# A minibinder interface on a tetrahydrofolate dehydrogenase/cyclohydrolase domain

The starting design was an 84-residue minibinder that lay with two helices and a strand against a tetrahydrofolate dehydrogenase/cyclohydrolase catalytic domain-containing protein from Actinomycetota. All structures and binding effects described here were computed, and none was measured at the bench.

Target sequence, possibly one domain of the protein: MTARTLDGKAVAAAIKGELTTRVTALREKGFTPGLGTVLVGDDPGSRWYVNAKHKDCAQVGIESIRVELPATATQAEIEAEIDRLNADPACTLYIVQPGRR

Starting binder sequence: DFEKRFPRIMKRLKKRFEKLEKKLNYPLVIPMKDGSVMFIQAKHGKKKLELIEKYAKLEKEGKATDEELLKFIVEYKEKVVENQ

In silico complex, binder last:
């Protein structure tokens, strides 16, 4: 059996290459896949996770839809941004990131 | 402090999706291994059940790689476009 770390990197690279081709095909049809993220507050760890997800998206051409709210944001303000994401055709799914961890 | 408010915010958001999950009989809310929560827009979810279930299982088992997330995003969009 080969080392799983080396096999995982090769598999990951192959997947990203294939996904880039598929994203290009979608864009040629006038559709851009997108990932929404909601980050509340300024926790460096949470920001790192959000940035890493969008960096991966950029590698394959997935649109980044970032919502960043201050730590003091109210429930109503957060839900208003969620409503906006739900209405955005580029944002078929989104991730709400906790403030710490 | 958002971390302390997060469970209540998520509970309210999940309630908004609960009626749709019952009607569509598949999850629209996927807890992720890093503690974040993924939400899927309901209007396109029904015909993507196999994709949603596959990804949700990977997250539940702690096996969802960054590449599996990217793949899910693209495949889900492809299914949305296919049905338009």
């Amino acid at each position: 059996m080969t080392a799983r770390t080396l096999d995982g990197k090769a598999v990951a690279a192959a997947i990203k290459g294939e996904l880039t081709t598929r994203v290009t095909a979608l864009r040629e049809k006038g559709f851009t896949p997108g990932l929404g993220t909601v980050l509340v507050g300024d926790d460096p760890g949470s920001r790192w996770y959000v940035n890493a997800k969008h960096k991966d998206c950029a590698q394959v051409g997935i649109e980044s839809i970032r919502v960043e709210l201050p730590a003091t944001a109210t429930q109503a303000e957060i839900e208003a941004e969620i409503d906006r994401l739900n209405a955005d055709p580029a944002c078929t799914l989104y991730i709400v990131q906790p403030g710490r961890r | 402090d958002f971390e302390k408010r997060f469970p209540r915010i998520m509970k309210r958001l999940k309630k908004r999706f609960e009626k749709l999950e019952k009607k569509l009989n598949y999850p629209l809310v996927i807890p992720m291994k890093d503690g974040s929560v993924m939400f899927i827009q309901a209007k396109h979810g029904k015909k993507k059940l196999e994709l949603i279930e596959k990804y949700a299982k990977l997250e539940k088992e702690g096996k969802a790689t960054d590449e599996e997330l990217l793949k899910f995003i693209v495949e889900y969009k492809e299914k949305v476009v296919e049905n338009q």

Binder helix 1 covered target Ile78, Ile82, Val96 and Pro98. Strand 2 paired with the target backbone at Tyr94 and Val96, and binder Gln41, just beyond it, reached the end of a target helix. Helix 3 lay across a hydrophobic patch formed by target Leu19, Val23, Leu26, Leu35, Ile62 and Leu93. Each variant was made from the running best, initially this design, and compared with it. All replacements were in the binder.

## The faces of helices 3 and 1

The first variant combined Ile73→Tyr and Val74→Ala. Ile73 had rested on target Leu35, Ile62 and Leu93, and Val74 on target Leu19, Val23 and Ile62. This variant probably bound the target far worse, going by the prediction. It could not be placed reliably, so its contacts were unknown. Tyrosine may have crowded the patch, alanine may have left a cavity, or both.

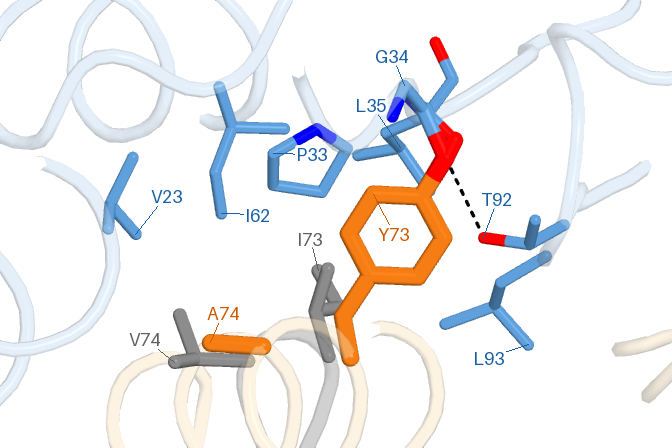
Ile73→Tyr and Val74→Ala near target Val23, Leu35, Ile62 and Leu93, with old side chains gray, new ones orange and target residues blue. Only one of the repeated predictions is pictured each time, with dashes for its possible hydrogen bonds; a bond that most other predictions lack is treated as absent in the text.

Glu3→Val and Arg16→Lys changed residues that had formed salt bridges with target Arg100 and Asp83, respectively. Computed binding was essentially unaltered. Val3 lay against target Gly99, Arg100 and Arg101, while Lys16 kept the bridge to Asp83. Lysine preserved the positive charge, and valine's packing may have offset the lost ion pair.

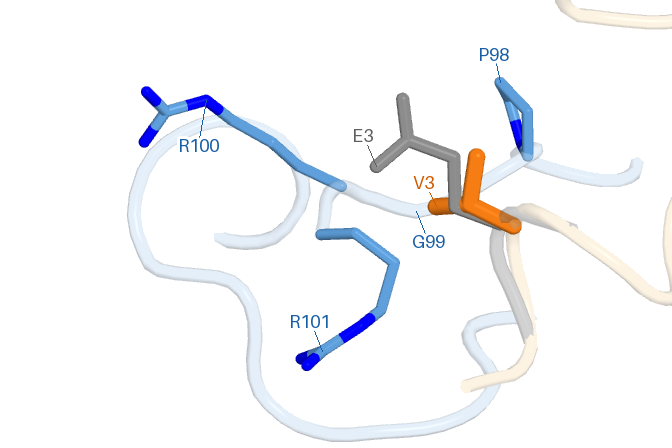
Glu3→Val beside target Gly99, Arg100 and Arg101.

Glu3→Val was next paired with Phe6→Tyr, at a ring that had covered target Val96 and Pro98. With both in place, predicted binding stayed about level. Val3 still touched target Arg100. Tyr6 stayed on Pro98 and exchanged packing on Val96 for a hydrogen bond to its backbone, apparently an even trade.

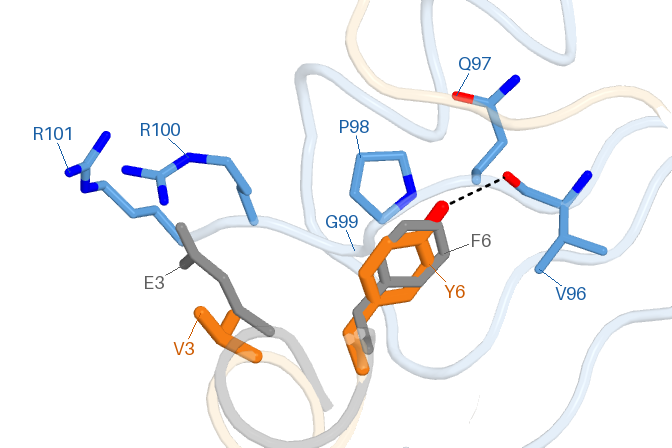
Phe6→Tyr and Glu3→Val along target Val96 to Arg101.

Phe72→Val and Lys77→Leu both fell in helix 3. Phe72 had touched target Leu93, while Lys77 had lain across target Leu26, Phe31 and Pro33 and hydrogen-bonded to the Pro89 backbone. According to the prediction, this variant bound far worse than the running best. Val72 made no lasting contact, and Leu77 kept the packing and added target Thr32 but lacked the hydrogen bond. Losing either the ring or the amine could have been responsible.

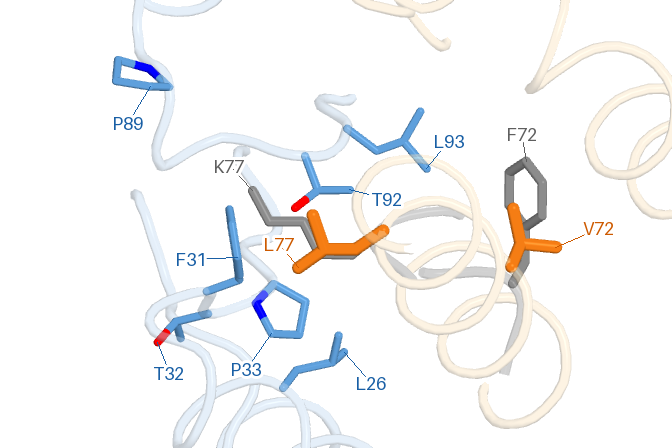
Lys77→Leu and Phe72→Val with target Leu26, Phe31, Pro33, Pro89 and Leu93.

## Strand 2 and the surrounding contacts

Ser36→Arg and Ile40→Ser replaced a serine lying against target Gln97 and an isoleucine that only grazed target Thr92 and Leu93. For the binder carrying them, modelled association was on par with the running best. Arg36 hydrogen-bonded to Gln97 and reached target Tyr49, but binder Gln41 lost its backbone pairing with Thr92. Gains and losses may have cancelled.

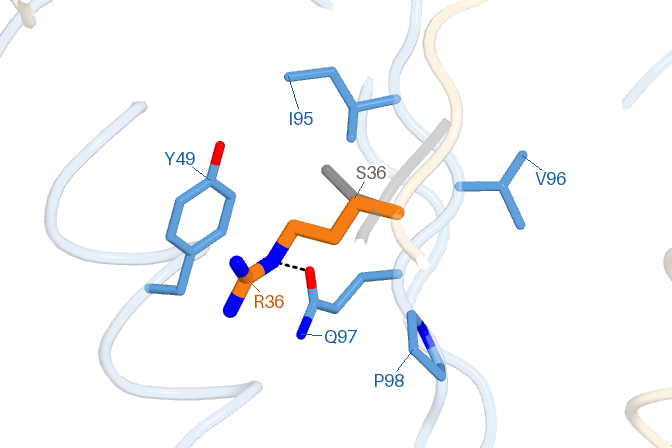
Ser36→Arg near target Tyr49 and Gln97.

Phe2→Tyr came with Val80→Ala. Phe2 had nestled among target Val40, Ile78, Pro98 and Gly99, whereas Val80 had only brushed target Thr92. The prediction showed no real change from the running best. Tyr2 hydrogen-bonded to the Val40 and Gly99 backbones and touched target Ala71 in place of Ile78 and Pro98, so polar contacts seemingly made up for nonpolar ones. Ala80 had no stable partner.

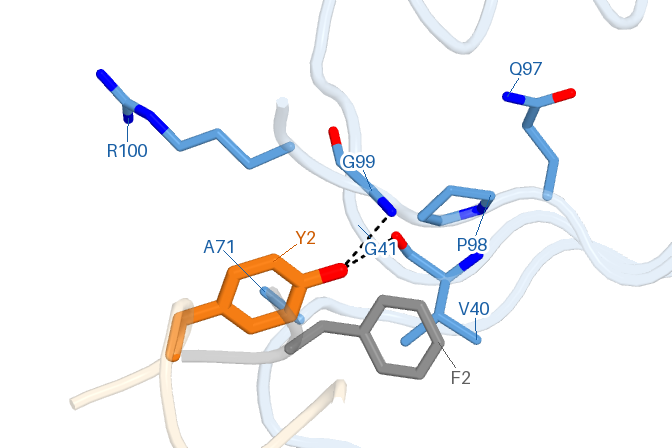
Phe2→Tyr among target Val40, Ala71, Pro98 and Gly99.

Met32→Ile and Phe39→Glu altered both strands. Met32 had contacted target Ile95, and Phe39 had covered target Tyr94 and Val96. As modelled, this variant probably bound worse. Ile32 only skimmed target Tyr49. Glu39 kept the backbone pairing and added a hydrogen bond to Tyr94, but left Val96. A carboxylate on this nonpolar surface was plausibly costly, as was perhaps the lost methionine contact.

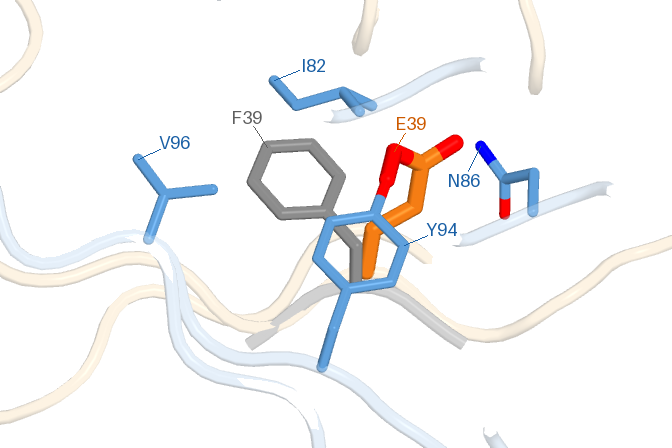
Phe39→Glu facing target Ile82, Asn86, Tyr94 and Val96.

Phe6→Thr and Phe72→Arg removed one ring from target Val96 and Pro98 and another from target Leu93. Weaker binding was computed. Thr6 reached only Pro98, Arg72 still lay on Leu93, and binder Gln41 lost its hold on target Thr92. Threonine was perhaps too small, or arginine too polar, to stand in for phenylalanine.

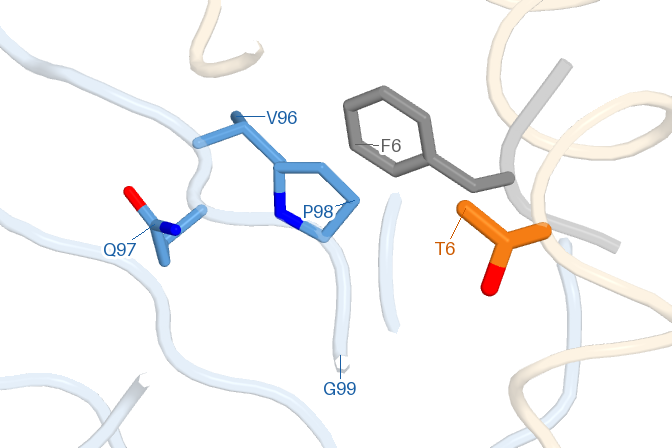
Phe6→Thr beside target Val96 and Pro98.

Phe17→Lys was combined with Val80→Ala. Both original residues had made only glancing contact, Phe17 with target Asn86 and Tyr94 and Val80 with target Thr92. With these replacements, expected binding held roughly level. Neither new side chain settled on the target, and contacts shifted around binder Phe2 and Arg5. The replaced residues had probably contributed little.

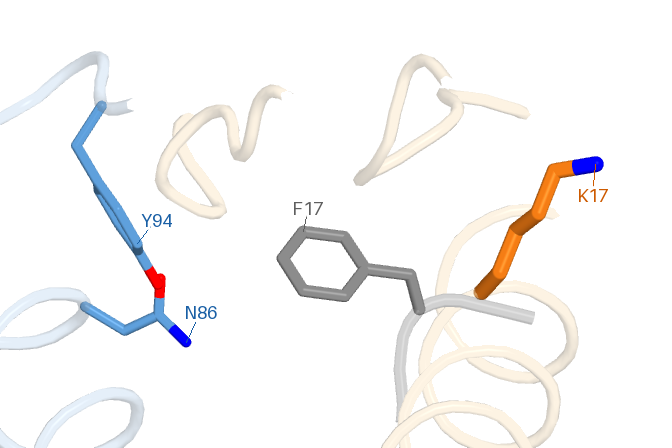
Phe17→Lys near target Asn86 and Tyr94.

## Around helix 1 and the loop after strand 2

Leu13→Ile was paired with Gln41→Lys. Leu13 had touched target Ile82, and Gln41 had hydrogen-bonded to the backbone of target Leu85, Asp88 and Cys91. For this binder, predicted association was favored over the running best, and both replacements were carried forward. Ile13 added contact with target Glu79. Lys41 kept those hydrogen bonds, added one to the target Asn86 backbone, and extended its packing to target Leu85 and Tyr94. Carbonyls exposed at the C-terminal end of a helix suit a positive amine, which may explain the gain, although Ile13 could have shared in it.

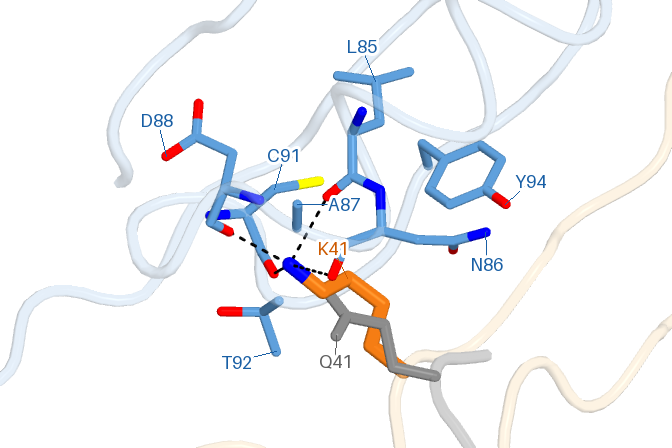
Gln41→Lys among target Leu85, Asn86, Asp88, Cys91 and Tyr94.

Lys41→Leu then replaced that backbone-binding lysine, and Ile73→Phe the isoleucine on target Leu35, Ile62 and Leu93. The prediction had this variant binding worse than the running best. Leu41 touched only target Asn86 and Tyr94, with no hydrogen bonds, while Phe73 kept the same partners as isoleucine. The missing amine was the more visible cause, but crowding by the ring could not be excluded.

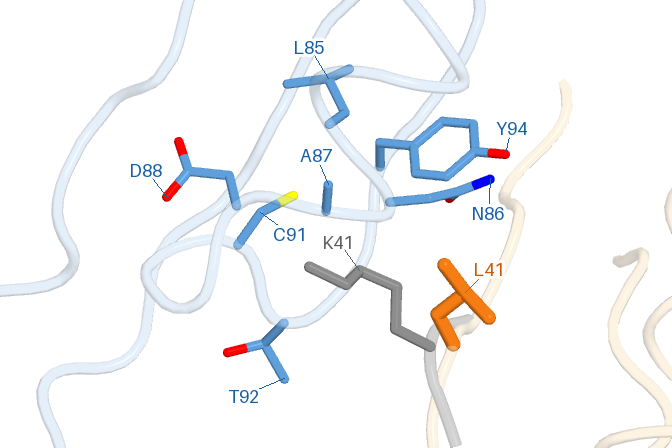
Lys41→Leu among target Asn86, Asp88, Cys91 and Tyr94.

Arg12→Gln came with Tyr26→Arg. In the running best, Arg12 only grazed target Gln75, and Tyr26 had no consistent target contact. The computed result was a regression from the running best. Gln12 brushed target Glu79, Arg26 found no partner, and binder Glu3 and Phe6 slipped off target Arg100 and Gln97, respectively. These small changes did not clearly explain the loss.

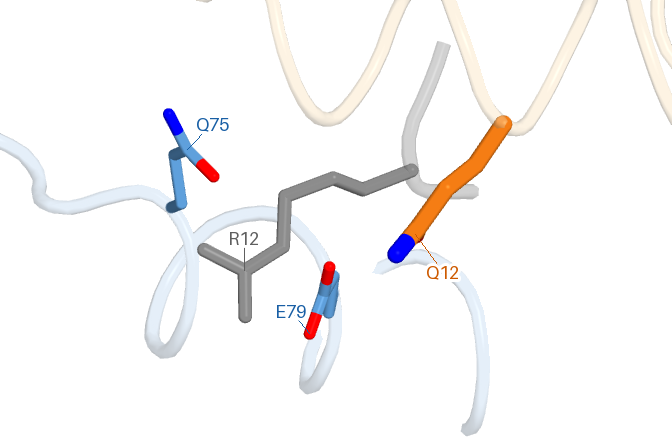
Arg12→Gln near target Gln75 and Glu79.

Glu3→Leu and Val37→Tyr changed a residue lying on target Arg100 and one paired through its backbone with target Val96. By prediction, this variant probably bound better, and it became the running best. Both new residues kept those same contacts. Elsewhere, binder Arg12 hydrogen-bonded to target Gln75, binder Pro27 and Phe39 reached target Asn86 and Ile82, and binder Asp34 lost its salt bridge to target Lys53. The benefit may have come from a subtle reseating of the binder, and could not be assigned to either replacement alone.

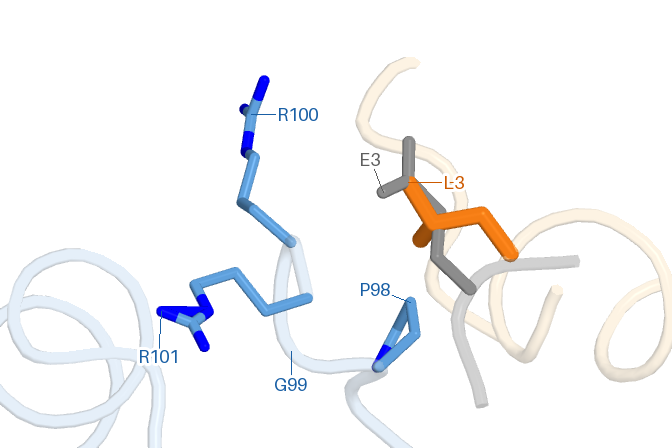
Glu3→Leu beside target Pro98 to Arg101.

## The margins of the helical contacts

Glu67→Tyr and Glu75→Ser removed acidic side chains, the former resting on target Ala12 and Ile15 and the latter salt-bridged to target Arg22. Binding was computed to be about the same. Tyr67 additionally touched target Lys16, and Ser75 hydrogen-bonded to Arg22, which may have compensated for the lost bridge.

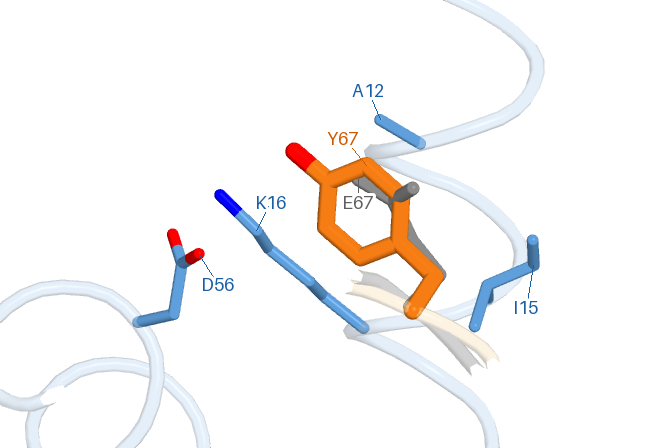
Glu67→Tyr against target Ala12, Ile15 and Lys16.

Phe2→Leu and Arg12→Asp replaced the ring on target Val40 and Pro98 and the arginine bonded to target Gln75. With both in place, predicted binding fell. Leu2 touched only target Arg101, Asp12 scarcely reached Gln75, and binder Phe6 and Met10 came off target Val96. Helix 1 seemed to loosen, through loss of the ring or through repulsion between aspartate and nearby target Glu79.

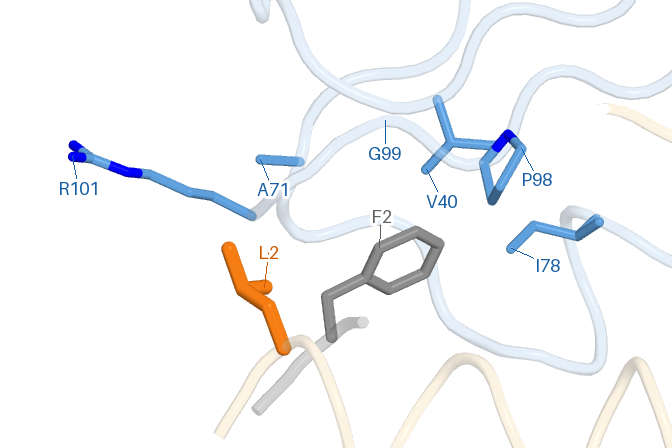
Phe2→Leu with target Val40, Pro98 and Arg101.

Glu67→Pro and Phe72→Tyr changed the glutamate on target Ala12 and Ile15 and the ring on target Leu93. According to the prediction, this variant bound far worse than the running best. Both new residues kept their partners, although binder Val74 left target Val23 and binder Glu75 lost its bridge to target Arg22. The contacts hardly accounted for so large a drop. Proline may have distorted helix 3, or the tyrosine hydroxyl may have been buried without a partner.

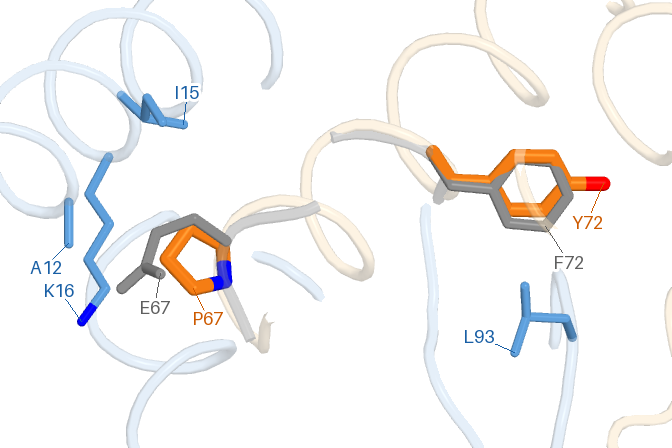
Glu67→Pro and Phe72→Tyr with target Ala12, Ile15, Lys16 and Leu93.

Arg5→Gln came with Glu78→Val. Arg5 had hydrogen-bonded to the backbone of target Ala71 and Ala73, and Glu78 had bridged to target Arg22 while touching target Leu26. Modelled association for this binder was on par with the running best. Gln5 made no persistent contact, Val78 kept only Leu26, and binder Val74 gained contact with Arg22. The lost polar interactions were possibly worth little in competition with water.

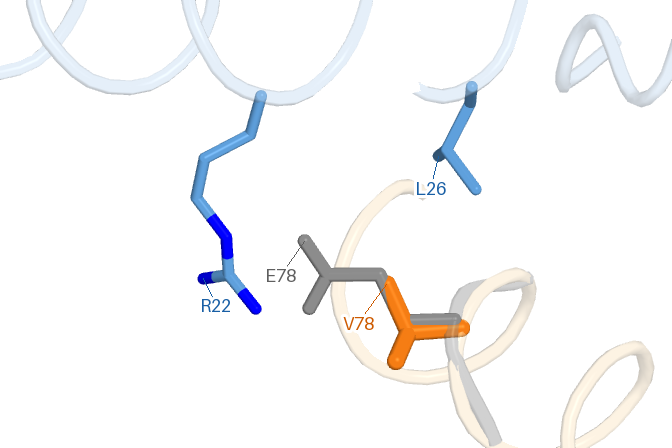
Glu78→Val near target Arg22 and Leu26.

## The whole interface

The best design overall carried Glu3→Leu, Leu13→Ile, Val37→Tyr and Gln41→Lys. It was predicted to bind better than the starting design, and its interface was modelled with confidence.

Final binder sequence: DFLKRFPRIMKRIKKRFEKLEKKLNYPLVIPMKDGSYMFIKAKHGKKKLELIEKYAKLEKEGKATDEELLKFIVEYKEKVVENQ

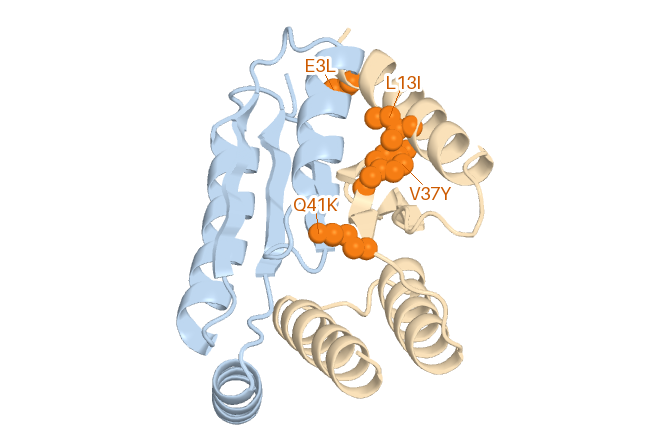
The final complex, with the target pale blue, the binder pale orange and side chains that differ from the start as orange spheres.

Because replacements came in pairs, preferences at single positions remained inferences. The predictions favored a binder strand paired with target Tyr94 and Val96, with a nonpolar ring at binder position 39, followed by Lys41 against the backbone at the end of the target helix. Lys41 was favored together with Ile13, and Leu3 together with Tyr37. Helix 1 did best with aromatic residues at positions 2 and 6 and arginine at 12. Helix 3 did best with Phe72, the branched aliphatic Ile73 and Val74, and Lys77 over the target's hydrophobic patch.

The predictions tolerated the replacements tried at binder positions 5, 16, 17, 36, 40, 75, 78 and 80, suggesting that several peripheral polar contacts were dispensable. They disfavored variants that removed the rings of helix 1, replaced Arg12, or put glutamate at 39 or leucine at 41. The largest predicted losses all came from helix 3, in variants that changed the size or polarity of residues 72 to 74, including those that also placed proline at 67 or leucine at 77.